# Fitting a minibinder to a MarR-type helical surface

A helical protein surface that mixes greasy side chains with charged and polar ones poses a double problem. A binder has to cover the leucines, isoleucines and methionines while accommodating the arginines, histidines and glutamines beside them. Our target is such a protein, an HTH marR-type domain-containing protein from Pseudomonadota.

Target sequence: MPEPREPQPPLKLIGHVHRGFQRMADQLLREQGFALGQLPVLMALKDGKPRSQAELARLAHVEQPSMAQLLARMERDGLVERVPDPEDGRSRLISLTTACRERMPKARGVMQALSAEALQGFSAEEVAVLGGLLSRLADSVDAMLERRLGD

Starting design, a 93-residue minibinder: PRSISSEDVRLIIGIFYLIMLIALREYRLLRREARRDGNPESREALRRFKRRAFRFFRRMSRIAYRLDDDGDAAAGFYSLLYLFLWILDDDVR

The two are predicted to dock like this:
């Protein structure tokens, strides 16, 4: 096989960088007692308003059985609790525990630091060029999806 | 009917993830300037950025909705969208 004359195709590099960051983000979140897949639930409940499992499934764009399994794991881990629904026994309302709320700010700070580190060695001009090119690529992909997913 | 491979889904997520990462850096810089400076130009730059970020979020949501019916790819997109929102969820009052 002939030796490549140029760097790896940019599309392969995009996937590699994304997967690497996702693994690091999830690992760091787990060290703080969270997981990446819990974020839709955490964000929906952050304001203190209890919500039903069905509402959380809708907000997270997952099926009810998947949300039920996620919430069971989060309850086991002390992140959420179930509270009575004063209006209806059909629905169980979910709320964040006090322990969860107290741990979230540090975890958010860790995620902010990780995201900031990724571009630390780039100038503002380099970041602007990269962002423009990625936006154009995203537009191209959007147009491709429109044609392929059926009109 | 056409289908989208899991490899294609991961690539699409990667593109939007990188755009989001760049947006987070810009947000942090603009917020710092708006908090330190307070002049109308700095606040307008932050407002323009927030409008762009909102359009990007809607676009990612639309794409995630269309990616597949089994939910795994959509859940992946929503996890990343919520990470983005969580980092941006800053009290700038």
């Amino acid at each position: 096989m002939p030796e490549p004359r140029e760097p790896q195709p940019p599309l392969k590099l995009i996937g590699h960088v994304h997967r690497g960051f996702q693994r690091m983000a999830d690992q760091l979140l787990r060290e703080q007692g969270f997981a990446l897949g819990q974020l839709p639930v955490l964000m929906a409940l952050k304001d203190g308003k209890p919500r039903s499992q069905a509402e959380l499934a809708r907000l997270a764009h997952v099926e009810q059985p998947s949300m039920a399994q996620l919430l069971a794991r989060m309850e086991r881990d002390g992140l959420v609790e179930r509270v009575p629904d004063p209006e209806d026994g059909r629905s169980r309302l979910i709320s964040l525990t006090t322990a969860c709320r107290e741990r979230m700010p540090k975890a958010r700070g860790v995620m902010q630091a990780l995201s900031a580190e990724a571009l630390q060695g780039f100038s503002a001009e380099e970041v602007a060029v990269l962002g423009g090119l990625l936006s154009r690529l995203a537009d191209s992909v959007d147009a491709m999806l429109e044609r392929r997913l059926g009109d | 009917p056409r289908s989208i491979s899991s490899e294609d889904v991961r690539l699409i997520i990667g593109i939007f993830y990188l755009i989001m990462l760049i947006a987070l850096r810009e947000y942090r810089l603009l917020r710092r300037e708006a908090r330190r400076d307070g002049n109308p130009e700095s606040r307008e730059a932050l407002r323009r950025f927030k409008r762009r970020a909102f359009r990007f979020f809607r676009r990612m949501s639309r794409i995630a909705y269309r990616l597949d019916d089994d939910g795994d790819a959509a859940a992946g997109f929503y996890s990343l969208l919520y990470l983005f929102l969580w980092i941006l969820d800053d009290d700038v009052r």

Every structure here, and every gain, loss or tie, is a computational estimate rather than a measurement.

The binder uses mainly its first and third helices, with helix 2 adding salt bridges. Each candidate carries one or two mutations in the binder and is compared with the incumbent, the best design so far.

## Helix 1 near the target's V141 and H18

The I12L change is predicted not to alter the binder's affinity appreciably. Binder I12 rests against the target's V141 and L145, while leucine keeps only V141. The L145 contact seems dispensable here, but a tie displaces nothing, so isoleucine stays.

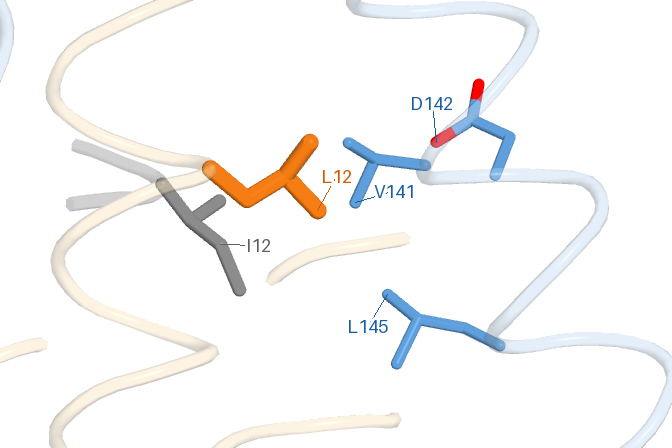
I12L beside the target's V141, D142 and L145, with the old side chain in gray, the new one in orange and target residues in blue. In every panel, a dashed line is a polar contact in that particular model; only those that persist from model to model count as bonds in the text.

Here's the takeaway for I13L: predicted binding holds steady. The isoleucine lies against the target's H18, which leucine only grazes. Elsewhere, binder F84 gains the target's F21 and binder W86 loses the target's L29. These shifts may cancel, and the incumbent stands.

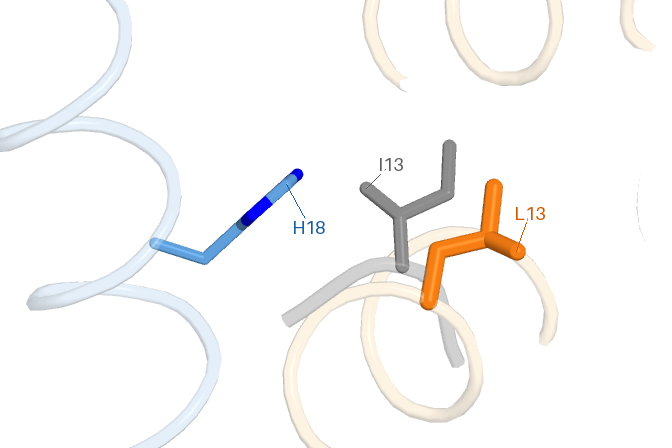
I13L next to the target's H18.

Binding with G14Y is predicted to worsen. Binder G14 hardly meets the target's I14 and H18. Tyrosine presses on both and on the target's G15, while binder I13 loses its hold on H18. More contact need not mean a better fit: the ring probably crowds two closely approaching helices. Glycine is kept.

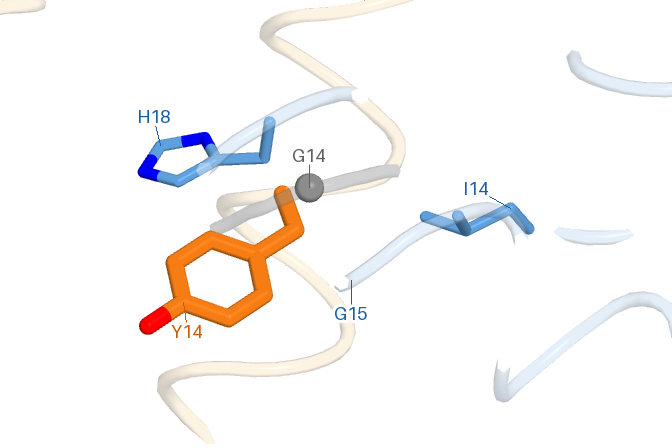
G14Y with the target's I14, G15 and H18.

## The stretch from target R108 to A116

The computed outcome of L88K is a less stable complex. Binder L88, at the end of helix 3, only brushes the target's R108, and lysine finds no lasting partner. Farther away, binder R25 loses its hydrogen bond to the backbone of target L119. A positive charge near R108 may be unwelcome, though the local contacts explain little. Leucine remains.

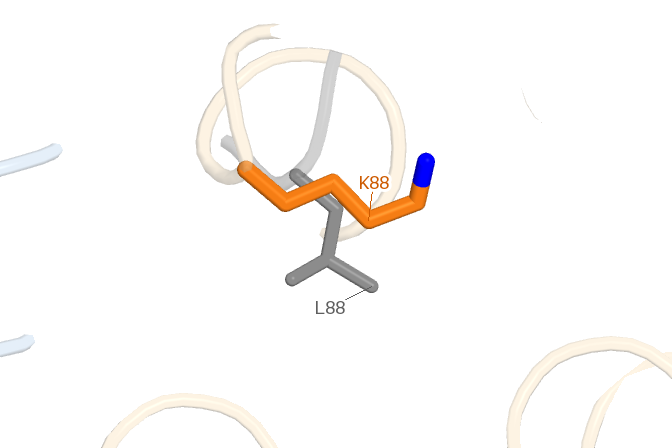
L88K, with no target residue close enough to be drawn.

With R28H in place, the binder is predicted to outbind the incumbent. The arginine in helix 1 hydrogen-bonds to the target's S115 and leans on A116. Histidine preserves both interactions and adds packing against the target's Q112. A compact ring with polar nitrogens plausibly suits this patch better than a long, flexible cation. This candidate becomes the incumbent.

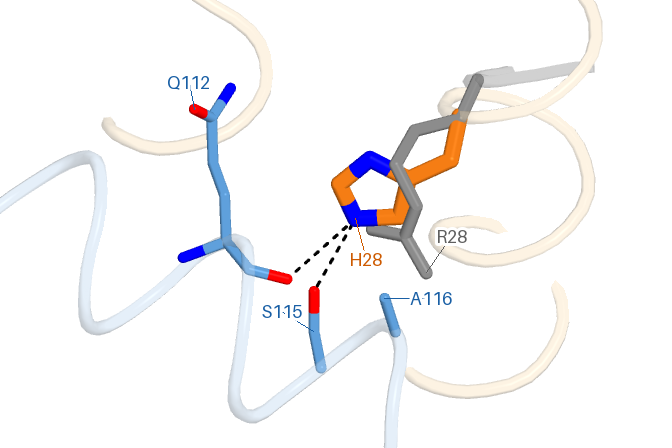
R28H among the target's Q112, S115 and A116.

For H28Q together with R62S, the predicted direction of binding is downward. Glutamine gives up the hydrogen bond to target S115 and only skims Q112 and A116. Binder I87 and D89 also lose backbone hydrogen bonds, despite a few new contacts elsewhere. Position 62, in helix 2, has no stable target contact as either residue. Losing the histidine is the likelier cause, but the pair cannot be separated, and neither mutation is kept.

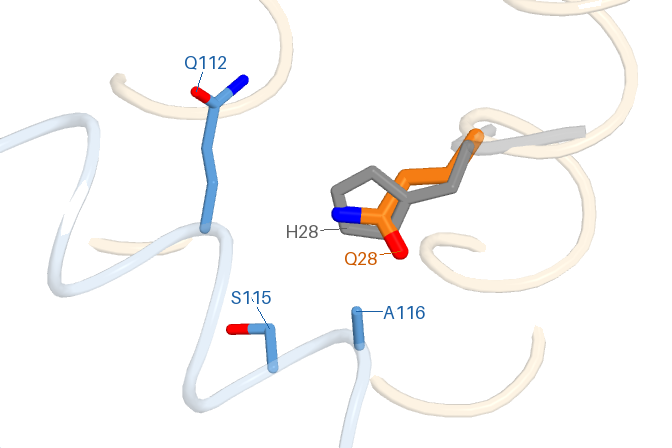
H28Q with the target's Q112, S115 and A116.

## Helix 1 against the target's C-terminal helices

Within the binder, the combination of D8E and L18K is predicted to decrease affinity sharply. In the incumbent, D8 forms a salt bridge with the target's R148, and L18 nestles among the target's I14, V17 and L134. The candidate cannot be placed on the target with any confidence, so its contacts are unknown. Burying a lysine charge among hydrocarbons looks more costly than lengthening an acid, although neither mutation is tested alone. Both are discarded.

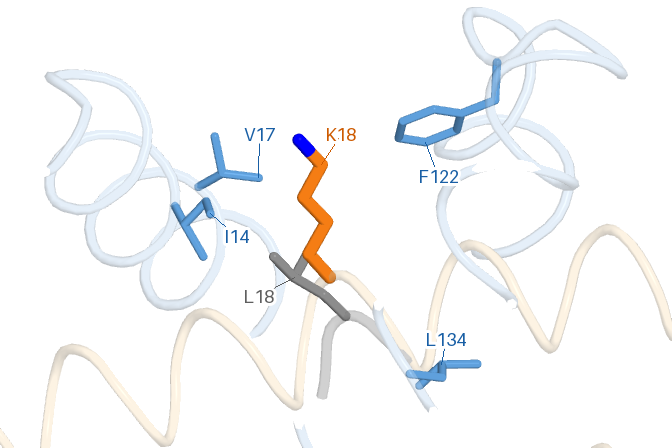
L18K with the target's I14, V17, F122 and L134.

The takeaway for R25A is that modelled binding deteriorates. Binder R25 hydrogen-bonds to the backbone of target L119 and F122 while lying against L119 and V127. Alanine keeps the packing but has no side-chain donor, and several hydrophobic contacts reshuffle around it. The lost hydrogen bonds probably account for the decline, so arginine stays.

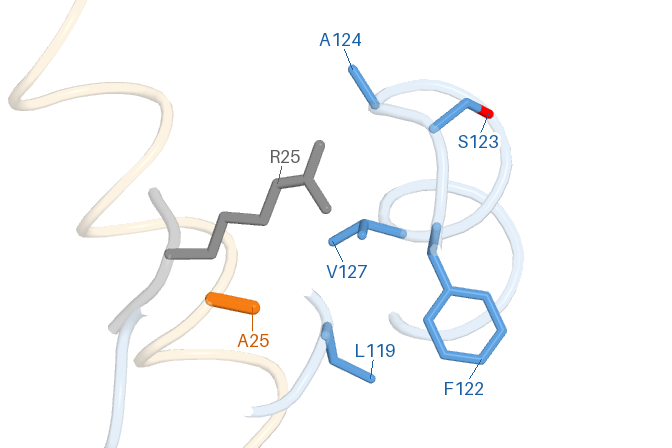
R25A beside the target's L119, F122, S123, A124 and V127.

## Around the target's Q22 and L36

Binding with L80I is expected to hold. Binder L80, in helix 3, touches the target's H18 and Q22. Isoleucine keeps Q22 and trades H18 for the target's L36, apparently an even exchange. The incumbent is unchanged.

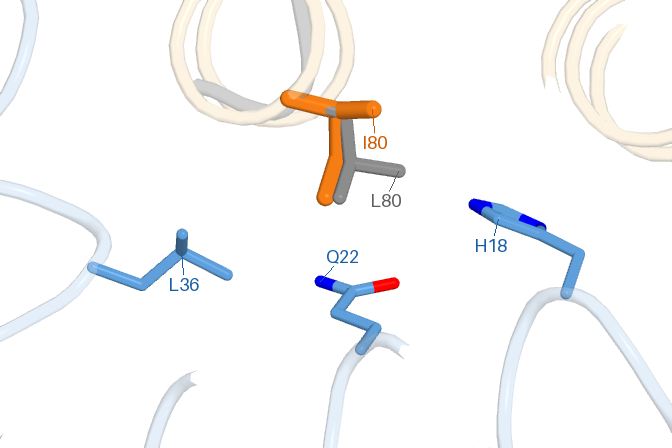
L80I near the target's H18, Q22 and L36.

The predicted outcome of L80Q is a complex of about the same stability. Glutamine keeps the leucine's contacts with target H18 and Q22 and hydrogen-bonds to both. Those bonds may only repay the cost of stripping water from the amide. Position 80 thus appears to accept polar or aliphatic residues of this size, and leucine is retained.

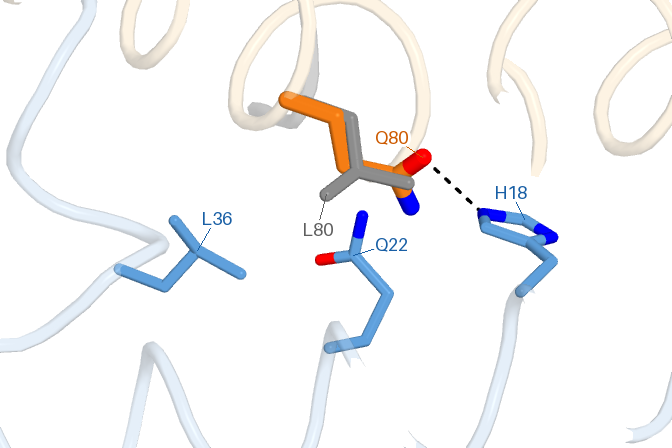
L80Q near the target's H18, Q22 and L36.

With Y27Q and S79N in place, the binder is predicted to underperform the incumbent. Binder Y27, in helix 1, has only glancing contact with the target's R108 and Q112, and glutamine grazes Q112 alone. Position 79 meets the target's L36 as either serine or asparagine. The distant salt bridge between binder D8 and target R148 disappears, but the local contacts do not show which mutation is responsible. Neither is carried forward.

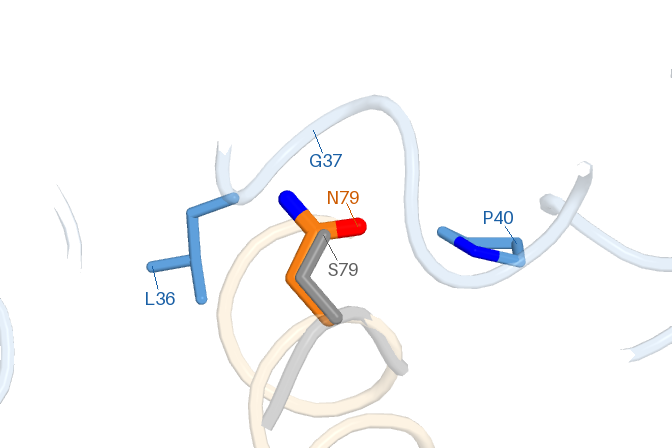
S79N with the target's L36, G37 and P40.

## Helix 1 along the target's I14 to F21, and near L130

For R10D together with I22V, the predicted direction of binding is upward. Binder R10 sits close to the target's R19, positive against positive. Aspartate turns that encounter into a salt bridge and also hydrogen-bonds to the target's H18. At binder position 22, valine keeps the target's L130 and G131 and exchanges V127 for L119. Binder L80 lets go of H18.

The charge reversal is an appealing explanation, but the mutations arrive together and neither can claim the gain alone. Both join H28 in the new incumbent.

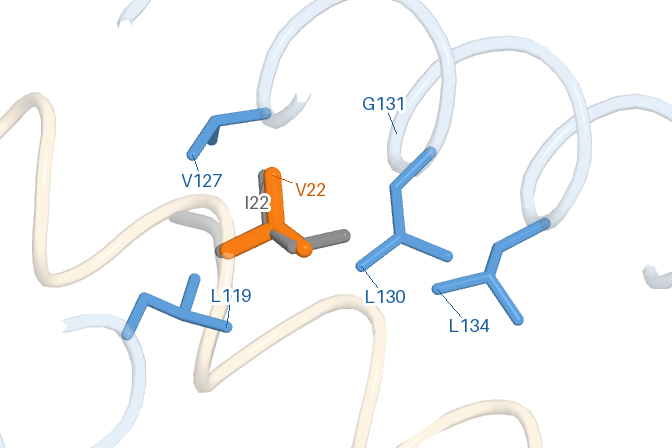
I22V among the target's L119, V127, L130, G131 and L134.

The I15V change is predicted to leave affinity essentially unaltered. Valine reaches the same target residues as isoleucine: I14, L137 and A138. The extra carbon seems to contribute little, and the incumbent keeps I15.

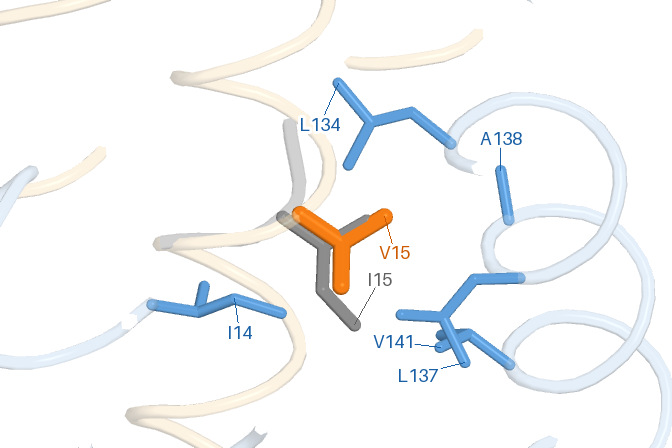
I15V with the target's I14, L134, L137, A138 and V141.

Here's the takeaway for Y17T: predicted binding improves. Binder Y17 lies against the target's H18 and F21. Threonine touches only H18, and binder L83 now reaches F21 from helix 3. Removing the bulky ring may let the two binder helices settle more comfortably on the target. T17 enters the incumbent.

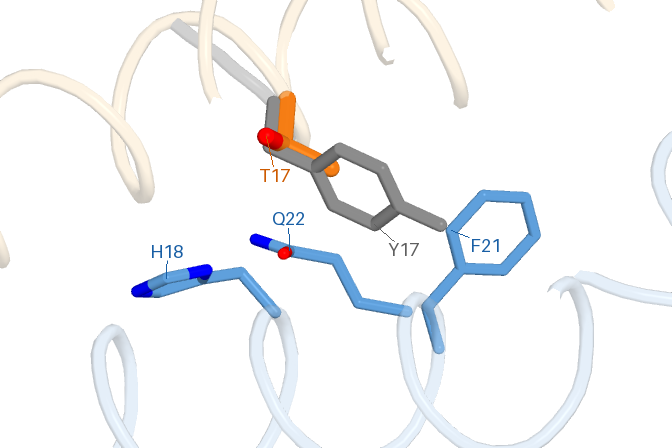
Y17T beside the target's H18, F21 and Q22.

## Helix 3 at the target's L39, P40 and M43

Binding with Y82F is predicted to hold. Both rings cover the target's L39, P40 and M43. The tyrosine's hydrogen bond to the backbone of target L59, seen in the starting design, is already absent in the incumbent. Its hydroxyl therefore seems optional, and the tie leaves tyrosine in place.

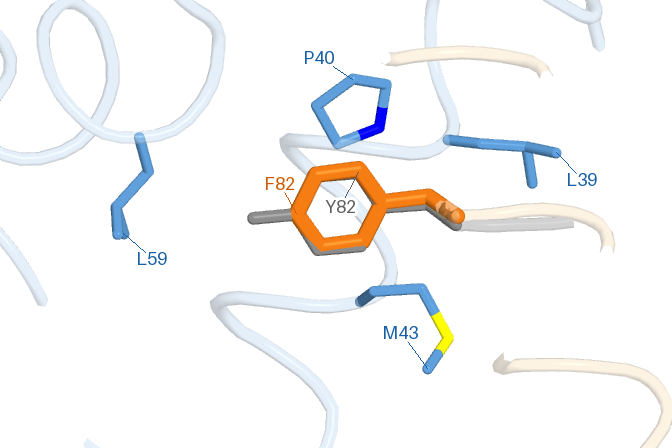
Y82F with the target's L39, P40, M43 and L59.

## The assembled interface

The best design carries R10D, Y17T, I22V and R28H. It is predicted to bind far better than the starting design, and its interface is modelled with confidence.

Final sequence: PRSISSEDVDLIIGIFTLIMLVALREYHLLRREARRDGNPESREALRRFKRRAFRFFRRMSRIAYRLDDDGDAAAGFYSLLYLFLWILDDDVR

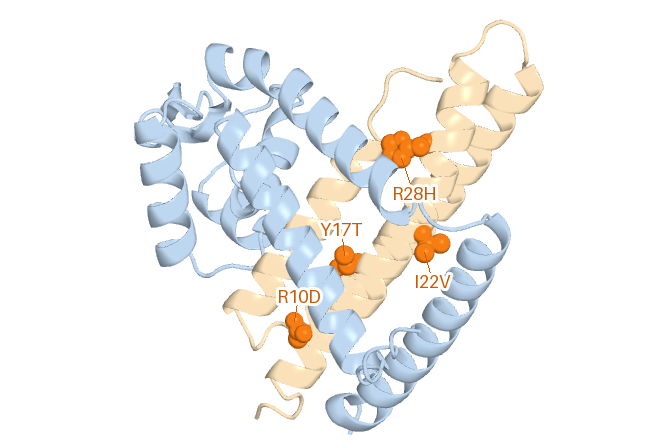
The whole final complex, with the target in pale blue, the binder in pale orange and the side chains that differ from the start as orange spheres.

## What this target wants from a binder

The predictions favor a hydrophobic face on helix 1, with binder positions 11, 12, 15, 18, 19 and 22 covering the target's I14, V17 and the stretch from L130 to V141. Similar aliphatic residues are tolerated at 12, 13 and 15. Helix 3 supplies a second hydrophobic patch, where either tyrosine or phenylalanine serves at binder position 82. Binder L83, W86 and I87 make broad contact around the target's L39 and M111, though they are never varied.

Around this core, the models favor specific polar partners: binder R25 for the backbone of target L119 and F122, H28 for target Q112 and S115, and D10, adopted together with V22, for target H18 and R19. Binder D8, R59, R66 and D89 add salt bridges. Small residues are preferred facing the target's H18, with glycine at binder position 14 and threonine at 17, while position 80 is permissive.

The predictions argue against tyrosine at binder position 14, lysine at 88 and trimming R25 to alanine. Less certainly, because these come from paired mutations, they also disfavor a buried charge at 18, glutamine at 28, and Y27Q combined with S79N.